Mutating a nanobody against a Streptomyces DUF4913 protein

The target is a DUF4913 domain-containing protein from Streptomyces.

Target sequence: MRSHRGLGLAAVSDDTWEYEDEDEPADEHAVAERVDRAHADNPRLTAWLDERREQFDDWSRRHGGGWDFGERSLDRLEALVREHLTSVDDLFAREHTPMVQTACWYLGEVHNRTRGTRWRMDPDPADSHPWSWRPYVVVPFARLDEYRDPEGIDYDARPRHHPLSSFLTLLREGPTAGPGSLRSELDDYEPGSGDDEE

Starting nanobody, numbered sequentially along the chain: QVQLVESGGGLVQPGGSLRLSCAASGRFTFRDDDYLLAWFRQAPGQGLEAVATIFLIGDRTYYADSVKGRFTISRDNSKNTLYLQMNSLRAEDTAVYYCAAGDLKSNRYKYWGQGTLVTVSS

Co-folded model of the target and the binder:
């Protein structure tokens, strides 16, 4: 008995119905909370985080040491990524290496430490939806009400980031990819950017 | 204002083929590498299923196991159109098919079509 907000579903066969349930936030809230909890209590996420923490000291040493998880260290991370990866294809080819995976973890940790986000990962990944097998960071569920989707499509409109997508965008050719690109993503967590009511 | 419009649905026999199209209008264009595009489907009484996704960056494609080898997602930037070629159709493919465009970084699908019905039956 669920419709997707903004989809406008209609049955046209021999049944006569029209059911759009865009105004049942309590059911959607419970669903969103269960999804968030399942993505937090994910053993694959726990294992990934443990491995990243174990590999960080070696990664840091290999890449000059002194990585402080500050906002400005993202400019340094940006330079590291451009130095080691030459293209989007190169990123995908090397995605699963400790170098790239730990760089993704570092970016998400900067988000967590400077903006209060938390790690999440879909426990039921799908091959057709490639982000479902990659960790992301998102503002805590307790802050859900600070964010509105101005288009009304997503009930859970909390800003989130998949670190790999940040590197994809960084390596893309074009005038929009410039210095400070990774650091500017930290601004995405500002509440009210979507023209929400007070 | 952005609008996505699907077309190409209809009634087809098992083993047949259809090509779905999704045309974009407004400021949104399929040339913008900041997006991923997808086809979703929803059968009666079922949840929404991601069928095929294309990252505009690098044209990487992904498919549900149930459609691999039978369905092909593609795009034509000159026509601002996304396609789903559906071959060897089965009764289980009966659903409303939606195209969607999502923000690459957040993986949130912000733009959706109204859907096109595909019915596979004898």

Every structure and every effect on binding described here is predicted by computation, not measured.

Candidate 1. Phe55Leu, in the binder's CDR2, is predicted to help binding. The phenylalanine rests against target Phe92, Pro130 and Trp131. Leucine keeps the two aromatic partners and lets go of Pro130 as the binder shifts. A smaller hydrophobic side chain may fit this nonpolar patch more comfortably. The mutation is kept in the parent sequence, the best design so far, on which each new candidate is built.

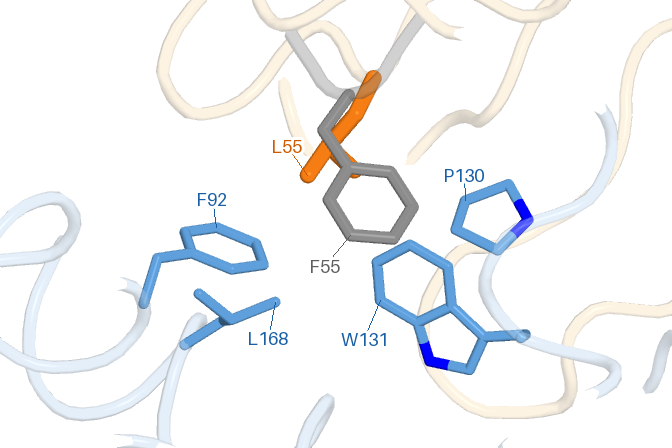
Phe55Leu with target Phe92, Pro130, Trp131 and Leu168, showing the old side chain in gray, the new one in orange and target residues in blue. In every panel, a dashed line is a polar contact in that particular model; the description keeps to bonds found in a majority of the models.

Candidate 2. With Asn107Gln and Arg108Thr in CDR3, computed affinity declines relative to the parent sequence. Gln107 keeps the asparagine's contacts with target Trp131 and His162 and adds hydrogen bonds to Arg160 and Ser165. Thr108, however, loses the arginine's bond to the backbone of target Arg158 and only grazes Arg160. The binder moves, and its Lys110 and Tyr111 lose contacts too. These losses may outweigh the gains, though neither mutation can be blamed alone.

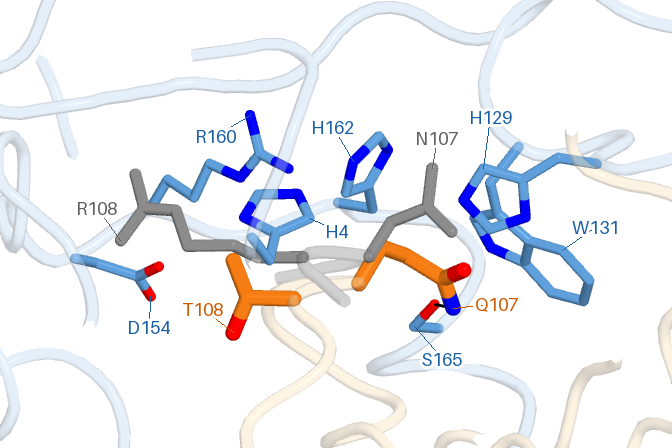
Asn107Gln and Arg108Thr with target Trp131, Arg160, His162 and Ser165.

Candidate 3. Arg108Glu with Lys110Arg leaves predicted affinity diminished versus the parent sequence. Glu108 gives up the contacts with target Arg158 and Arg160 and brings a negative charge near Asp154. Arg110 stays positive, yet loses the lysine's salt bridges to target Asp149 and Glu151. A poorer charge match with this acidic stretch is a plausible cause.

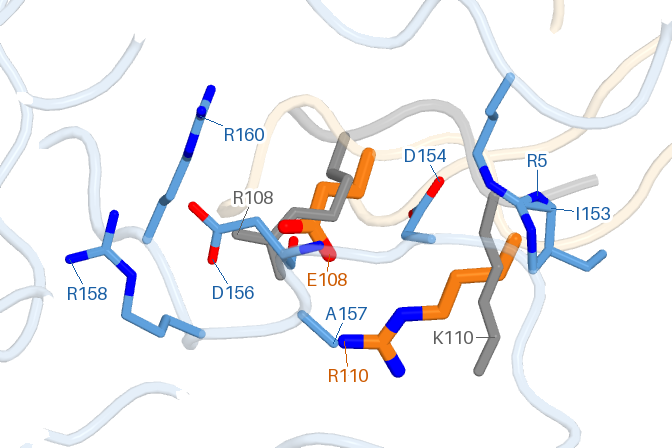
Arg108Glu and Lys110Arg with target Ile153, Asp154, Arg158 and Arg160.

Candidate 4. For Gly102Leu, in CDR3, modelled binding to the target is lower. Glycine has no steady partner, and leucine only brushes target His129. The binder repositions, gaining some contacts but losing those of its Thr53, Leu104 and Ser106 with target Pro130, Ser165 and Arg160, respectively. The added bulk seems to disturb the loop while offering little itself.

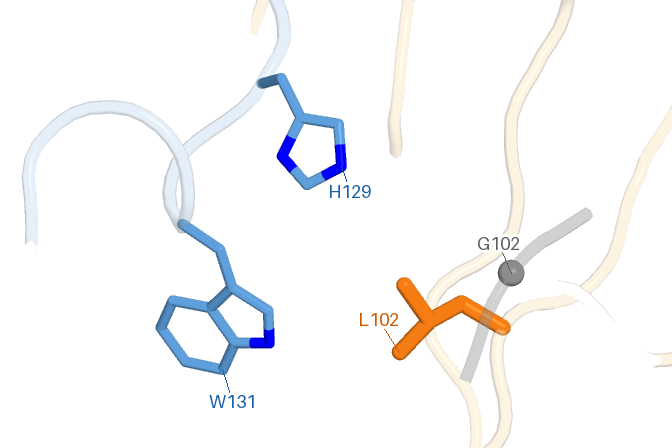
Gly102Leu with target His129 and Trp131.

Candidate 5. The computed verdict on Tyr62Arg is sharply reduced binding. In the parent, this CDR2 tyrosine lies against target Ser128 and Pro130. With arginine, the binder cannot be placed reliably, so there are no new contacts to interpret. Aromatic rings often stack well on proline, and a flexible, charged side chain may be a poor substitute.

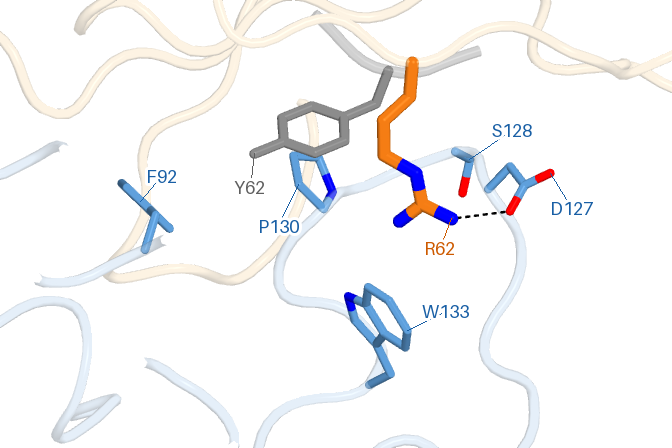
Tyr62Arg with target Asp127, Ser128, Pro130 and Trp133.

Candidate 6. After Lys110Asp, predicted binding deteriorates. The lysine forms salt bridges with target Asp149 and Glu151 and leans on Ile153. Aspartate loses these contacts and sits near the like charge of target Asp154, while the binder shifts and sheds contacts elsewhere. Reversing a charge beside an acidic loop probably turns attraction into repulsion. The parent still carries only Phe55Leu.

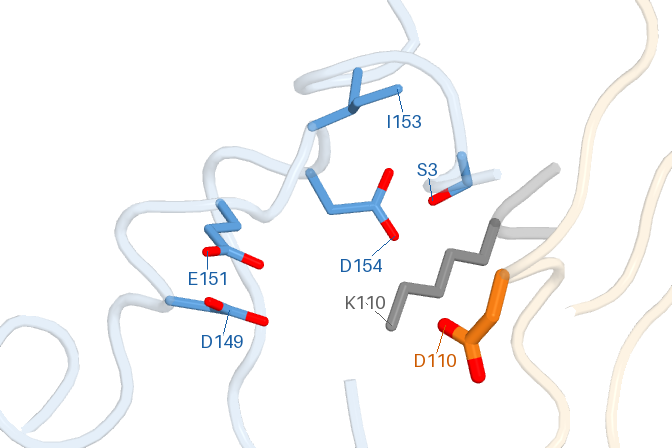
Lys110Asp with target Asp149, Glu151, Ile153 and Asp154.

Candidate 7. Asp103Glu with Asn107Gly is predicted to help binding. Neither residue at binder position 103 has a steady target contact. Gly107 trades the asparagine's packing against target Trp131 and His162 for a backbone hydrogen bond to His129. In the shifted pose, the backbones of binder Leu104 and Lys105 bond to target Trp131 and His162, although binder Lys110 loses its salt bridge to target Glu151. Removing a side chain may let the CDR3 backbone settle closer, but this pair alone cannot assign the credit. Both mutations join the parent sequence.

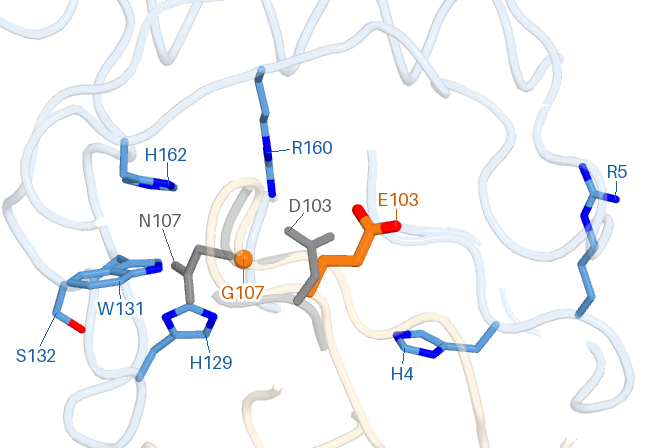
Asp103Glu and Asn107Gly with target His129, Trp131, Arg160 and His162.

Candidate 8. With Ser106Thr and Gly107Asn, computed affinity falls far below that of the new parent. Thr106 preserves the serine's backbone hydrogen bond to target Arg160. Asn107 bonds to target His129 and Arg160 and again meets Trp131 and His162. Yet the pose changes, and binder Lys105 loses a backbone bond to target His162. Extra local contacts may come at the expense of the whole loop's fit.

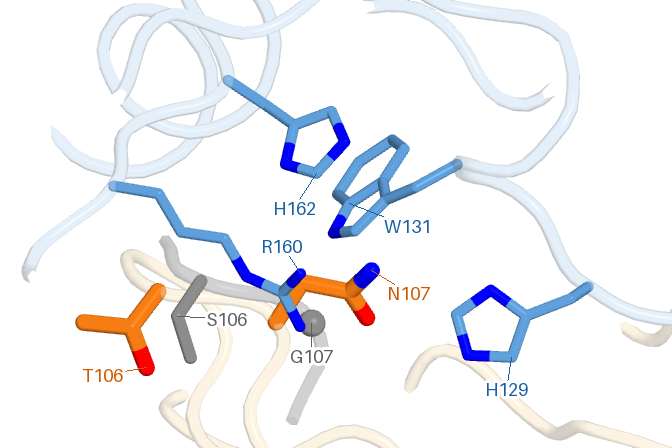
Ser106Thr and Gly107Asn with target His129, Trp131, Arg160 and His162.

Candidate 9. Gly107Asn alone leaves predicted affinity diminished versus the parent sequence. Like glycine, asparagine bonds to target His129, and it also touches Trp131. Binder Lys105, though, loses its salt bridge to target Glu185, and binder Arg108 switches from target Asp156 to Asp154. Because Glu103 stays in place, this reversal isolates a benefit of glycine, perhaps its small size or backbone freedom.

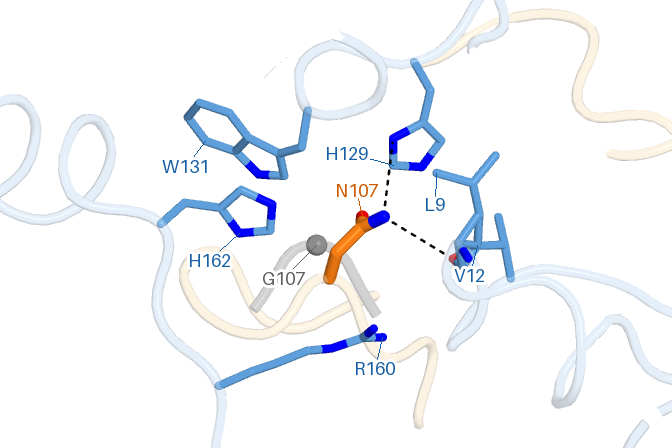
Gly107Asn with target His129, Trp131, Arg160 and His162.

Candidate 10. For Ser106Thr alone, modelled binding is steady. The backbone bond to target Arg160 persists and threonine adds packing there, while binder Lys105 loses a backbone bond to target His162. That same loss therefore cannot by itself explain candidate 8, where threonine appears costly only in company with Asn107. The parent keeps serine.

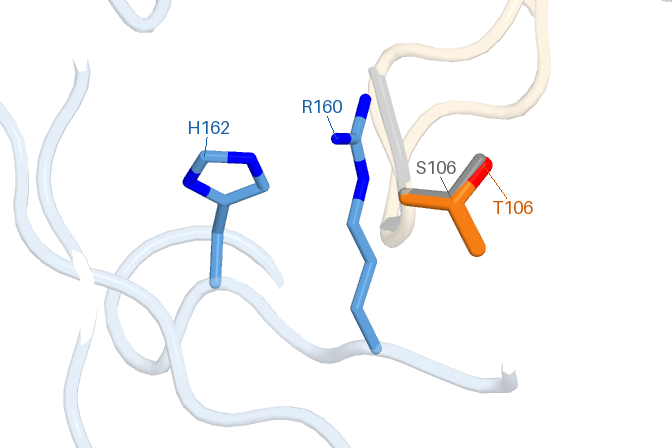
Ser106Thr with target Arg160 and His162.

Candidate 11. The computed verdict on Ser106Arg is essentially unchanged binding. Arginine retains the backbone bond to target Arg160 and adds bonds to Arg158 and His162, while binder Lys105 loses links to target His162 and Glu185. Position 106 seems to work mainly through its backbone, which would explain why serine, threonine and arginine all serve beside Gly107. The mutation is not carried forward.

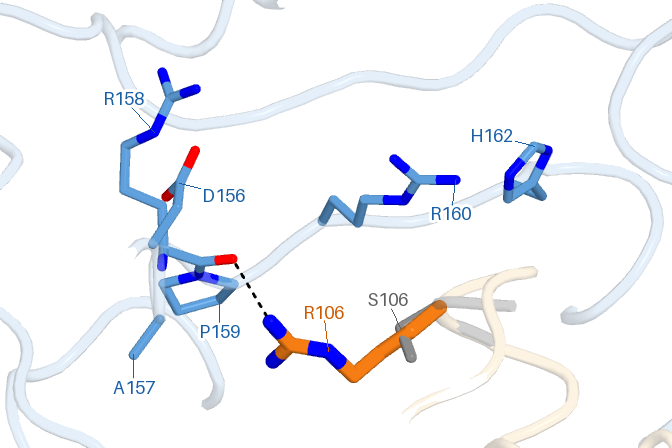
Ser106Arg with target Arg158, Pro159, Arg160 and His162.

Candidate 12. After Ile57Val and Tyr109Glu, predicted binding remains comparable. Valine reaches the same target residues as isoleucine: Val88, Leu168 and Arg172. Glu109 replaces the tyrosine's packing against target His129 with a hydrogen bond, while binder Gly107 loses its own bond to that histidine. The exchanges may roughly cancel, and the parent stays as it is.

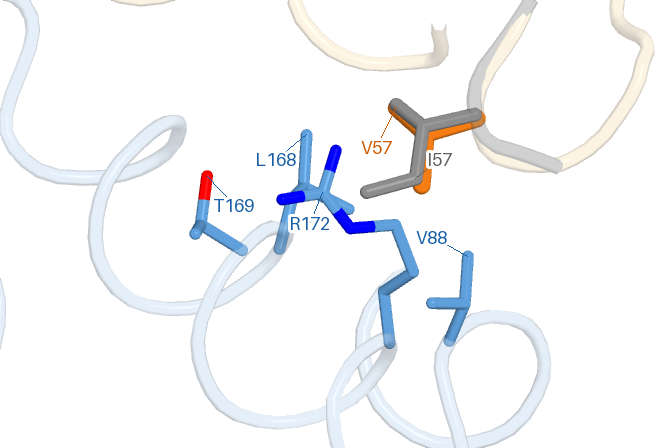
Ile57Val with target Val88, Leu168, Thr169 and Arg172.

Candidate 13. Tyr111Leu seems not to matter for predicted binding. The tyrosine contacts target Glu151 in the earlier parent, but has no lasting partner in the current one, and neither does leucine. A position's role can evidently change when the pose does. Tyrosine is retained.

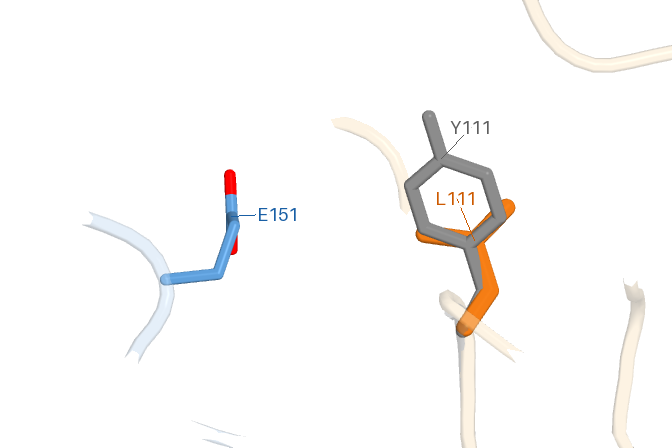
Tyr111Leu with target Glu151.

Candidate 14. In silico, the Arg108Ile variant's affinity is on par with the parent sequence. Arginine forms a salt bridge with target Asp156 and bonds to the backbones of Asp156 and Arg158, but also lies against the positively charged Arg160. Isoleucine keeps only the packing against target Arg160. Relief from repulsion may offset the lost polar contacts. The parent keeps arginine.

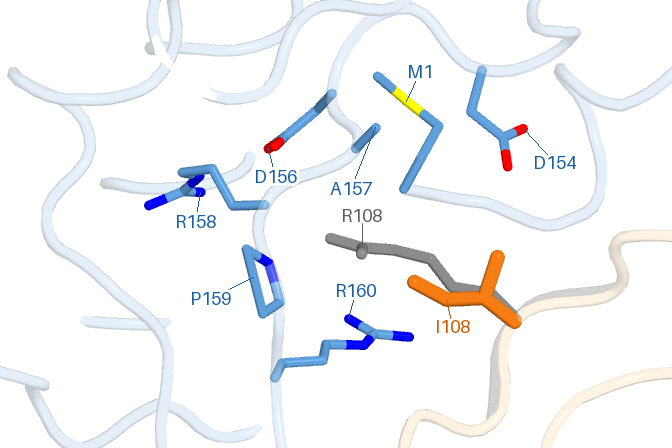
Arg108Ile with target Asp156, Ala157, Arg158 and Arg160.

Candidate 15. Leu36Asn with Lys105Gln leaves predicted affinity greatly diminished. In the parent, Leu36 of CDR1 sits against target Pro130, while binder Lys105 touches target His161, pairs backbones with His162 and forms a salt bridge with Glu185. The mutant yields no dependable model of the complex. Making a hydrophobic contact polar and removing a paired charge could each hurt, and their effects cannot be separated here.

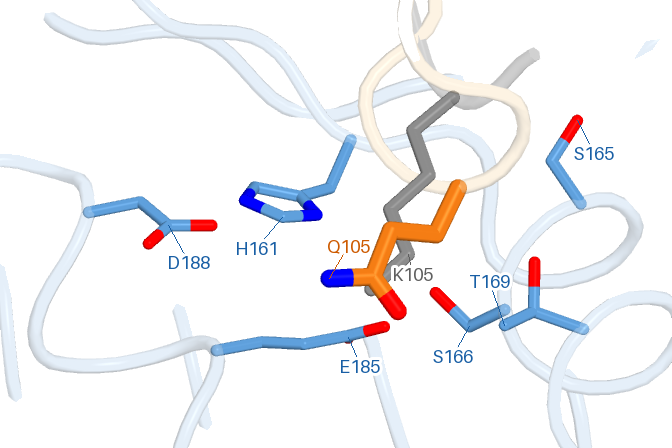
Lys105Gln with target His161, Ser165 and Glu185.

Candidate 16. For Tyr109Ser with Lys110Asn, modelled binding is much lower. Tyr109 lies against target His129 and Lys110 just reaches Ile153, whereas neither replacement holds a contact. The binder shifts, and its Lys105 and Gly107 lose bonds to target His162, Glu185 and His129. Since Glu109 keeps a link to that last histidine and is tolerated in candidate 12, losing the link may matter, although Lys110Asn could also contribute.

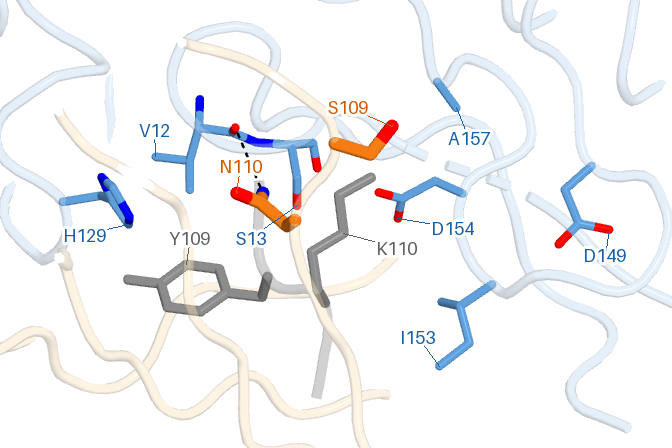
Tyr109Ser and Lys110Asn with target His129, Asp149, Ile153 and Asp154.

Candidate 17. The computed verdict on Ile57Val with Gly107Asn is strongly reduced binding. Valine again preserves the contacts with target Val88, Leu168 and Arg172. Asn107 meets target His129 and Trp131, but binder Lys105, Ser106 and Arg108 lose bonds to target His162, Arg160 and Asp156, respectively. Asparagine once more seems to unsettle CDR3. Valine's own contacts do not explain why the drop exceeds that of Gly107Asn alone.

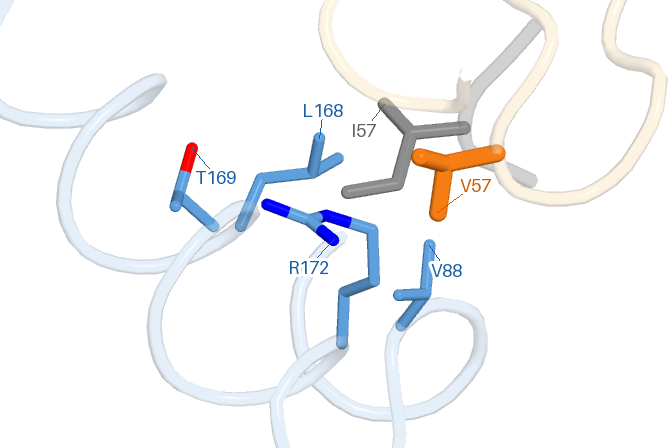
Ile57Val with target Val88, Leu168, Thr169 and Arg172.

The best design overall is candidate 7, which carries Phe55Leu, Asp103Glu and Asn107Gly. It is predicted to bind far better than the starting nanobody, and its interface is modelled with confidence.

Final sequence: QVQLVESGGGLVQPGGSLRLSCAASGRFTFRDDDYLLAWFRQAPGQGLEAVATILLIGDRTYYADSVKGRFTISRDNSKNTLYLQMNSLRAEDTAVYYCAAGELKSGRYKYWGQGTLVTVSS

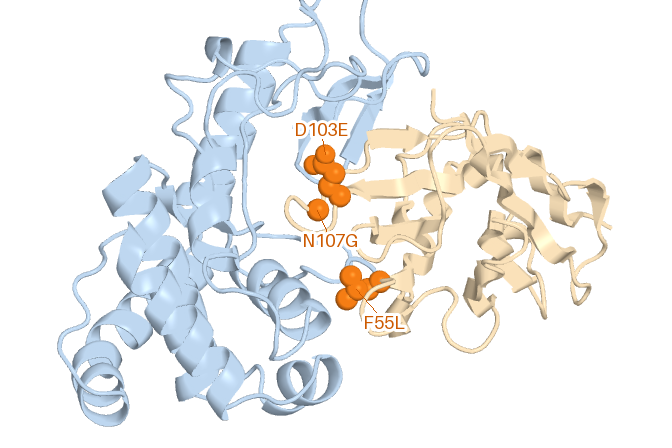
The whole final complex, with the target in pale blue, the binder in pale orange and the side chains that differ from the start as orange spheres.

Against this target, the predictions favor hydrophobic and aromatic side chains in and around CDR2. Leucine is preferred to phenylalanine at binder position 55, beside target Phe92. Binder Tyr62 and Leu36 cover target Pro130 and are worth keeping, although only Tyr62 is tested alone. At binder position 57, a branched aliphatic residue meets target Val88, Leu168 and Arg172, with isoleucine the safer choice.

In CDR3, the predictions favor a backbone that can hydrogen bond to target His129, Trp131, Arg160 and His162. Glycine at binder position 107 is the clearest preference, while any benefit from Glu103 is unproven. Paired mutations suggest keeping binder Lys105 opposite target Glu185, and a side chain at binder position 109 that reaches target His129. Binder positions 106, 108 and 111 tolerate the single substitutions tried in the final design.

The predictions argue against arginine at binder position 62, a bulky leucine at 102 and a return to asparagine at 107. They also disfavor negative charge at 110, and possibly at 108, near the target's acidic stretch from Asp149 to Asp156. Mutations that look harmless in one setting, such as Ser106Thr, need checking again in combination.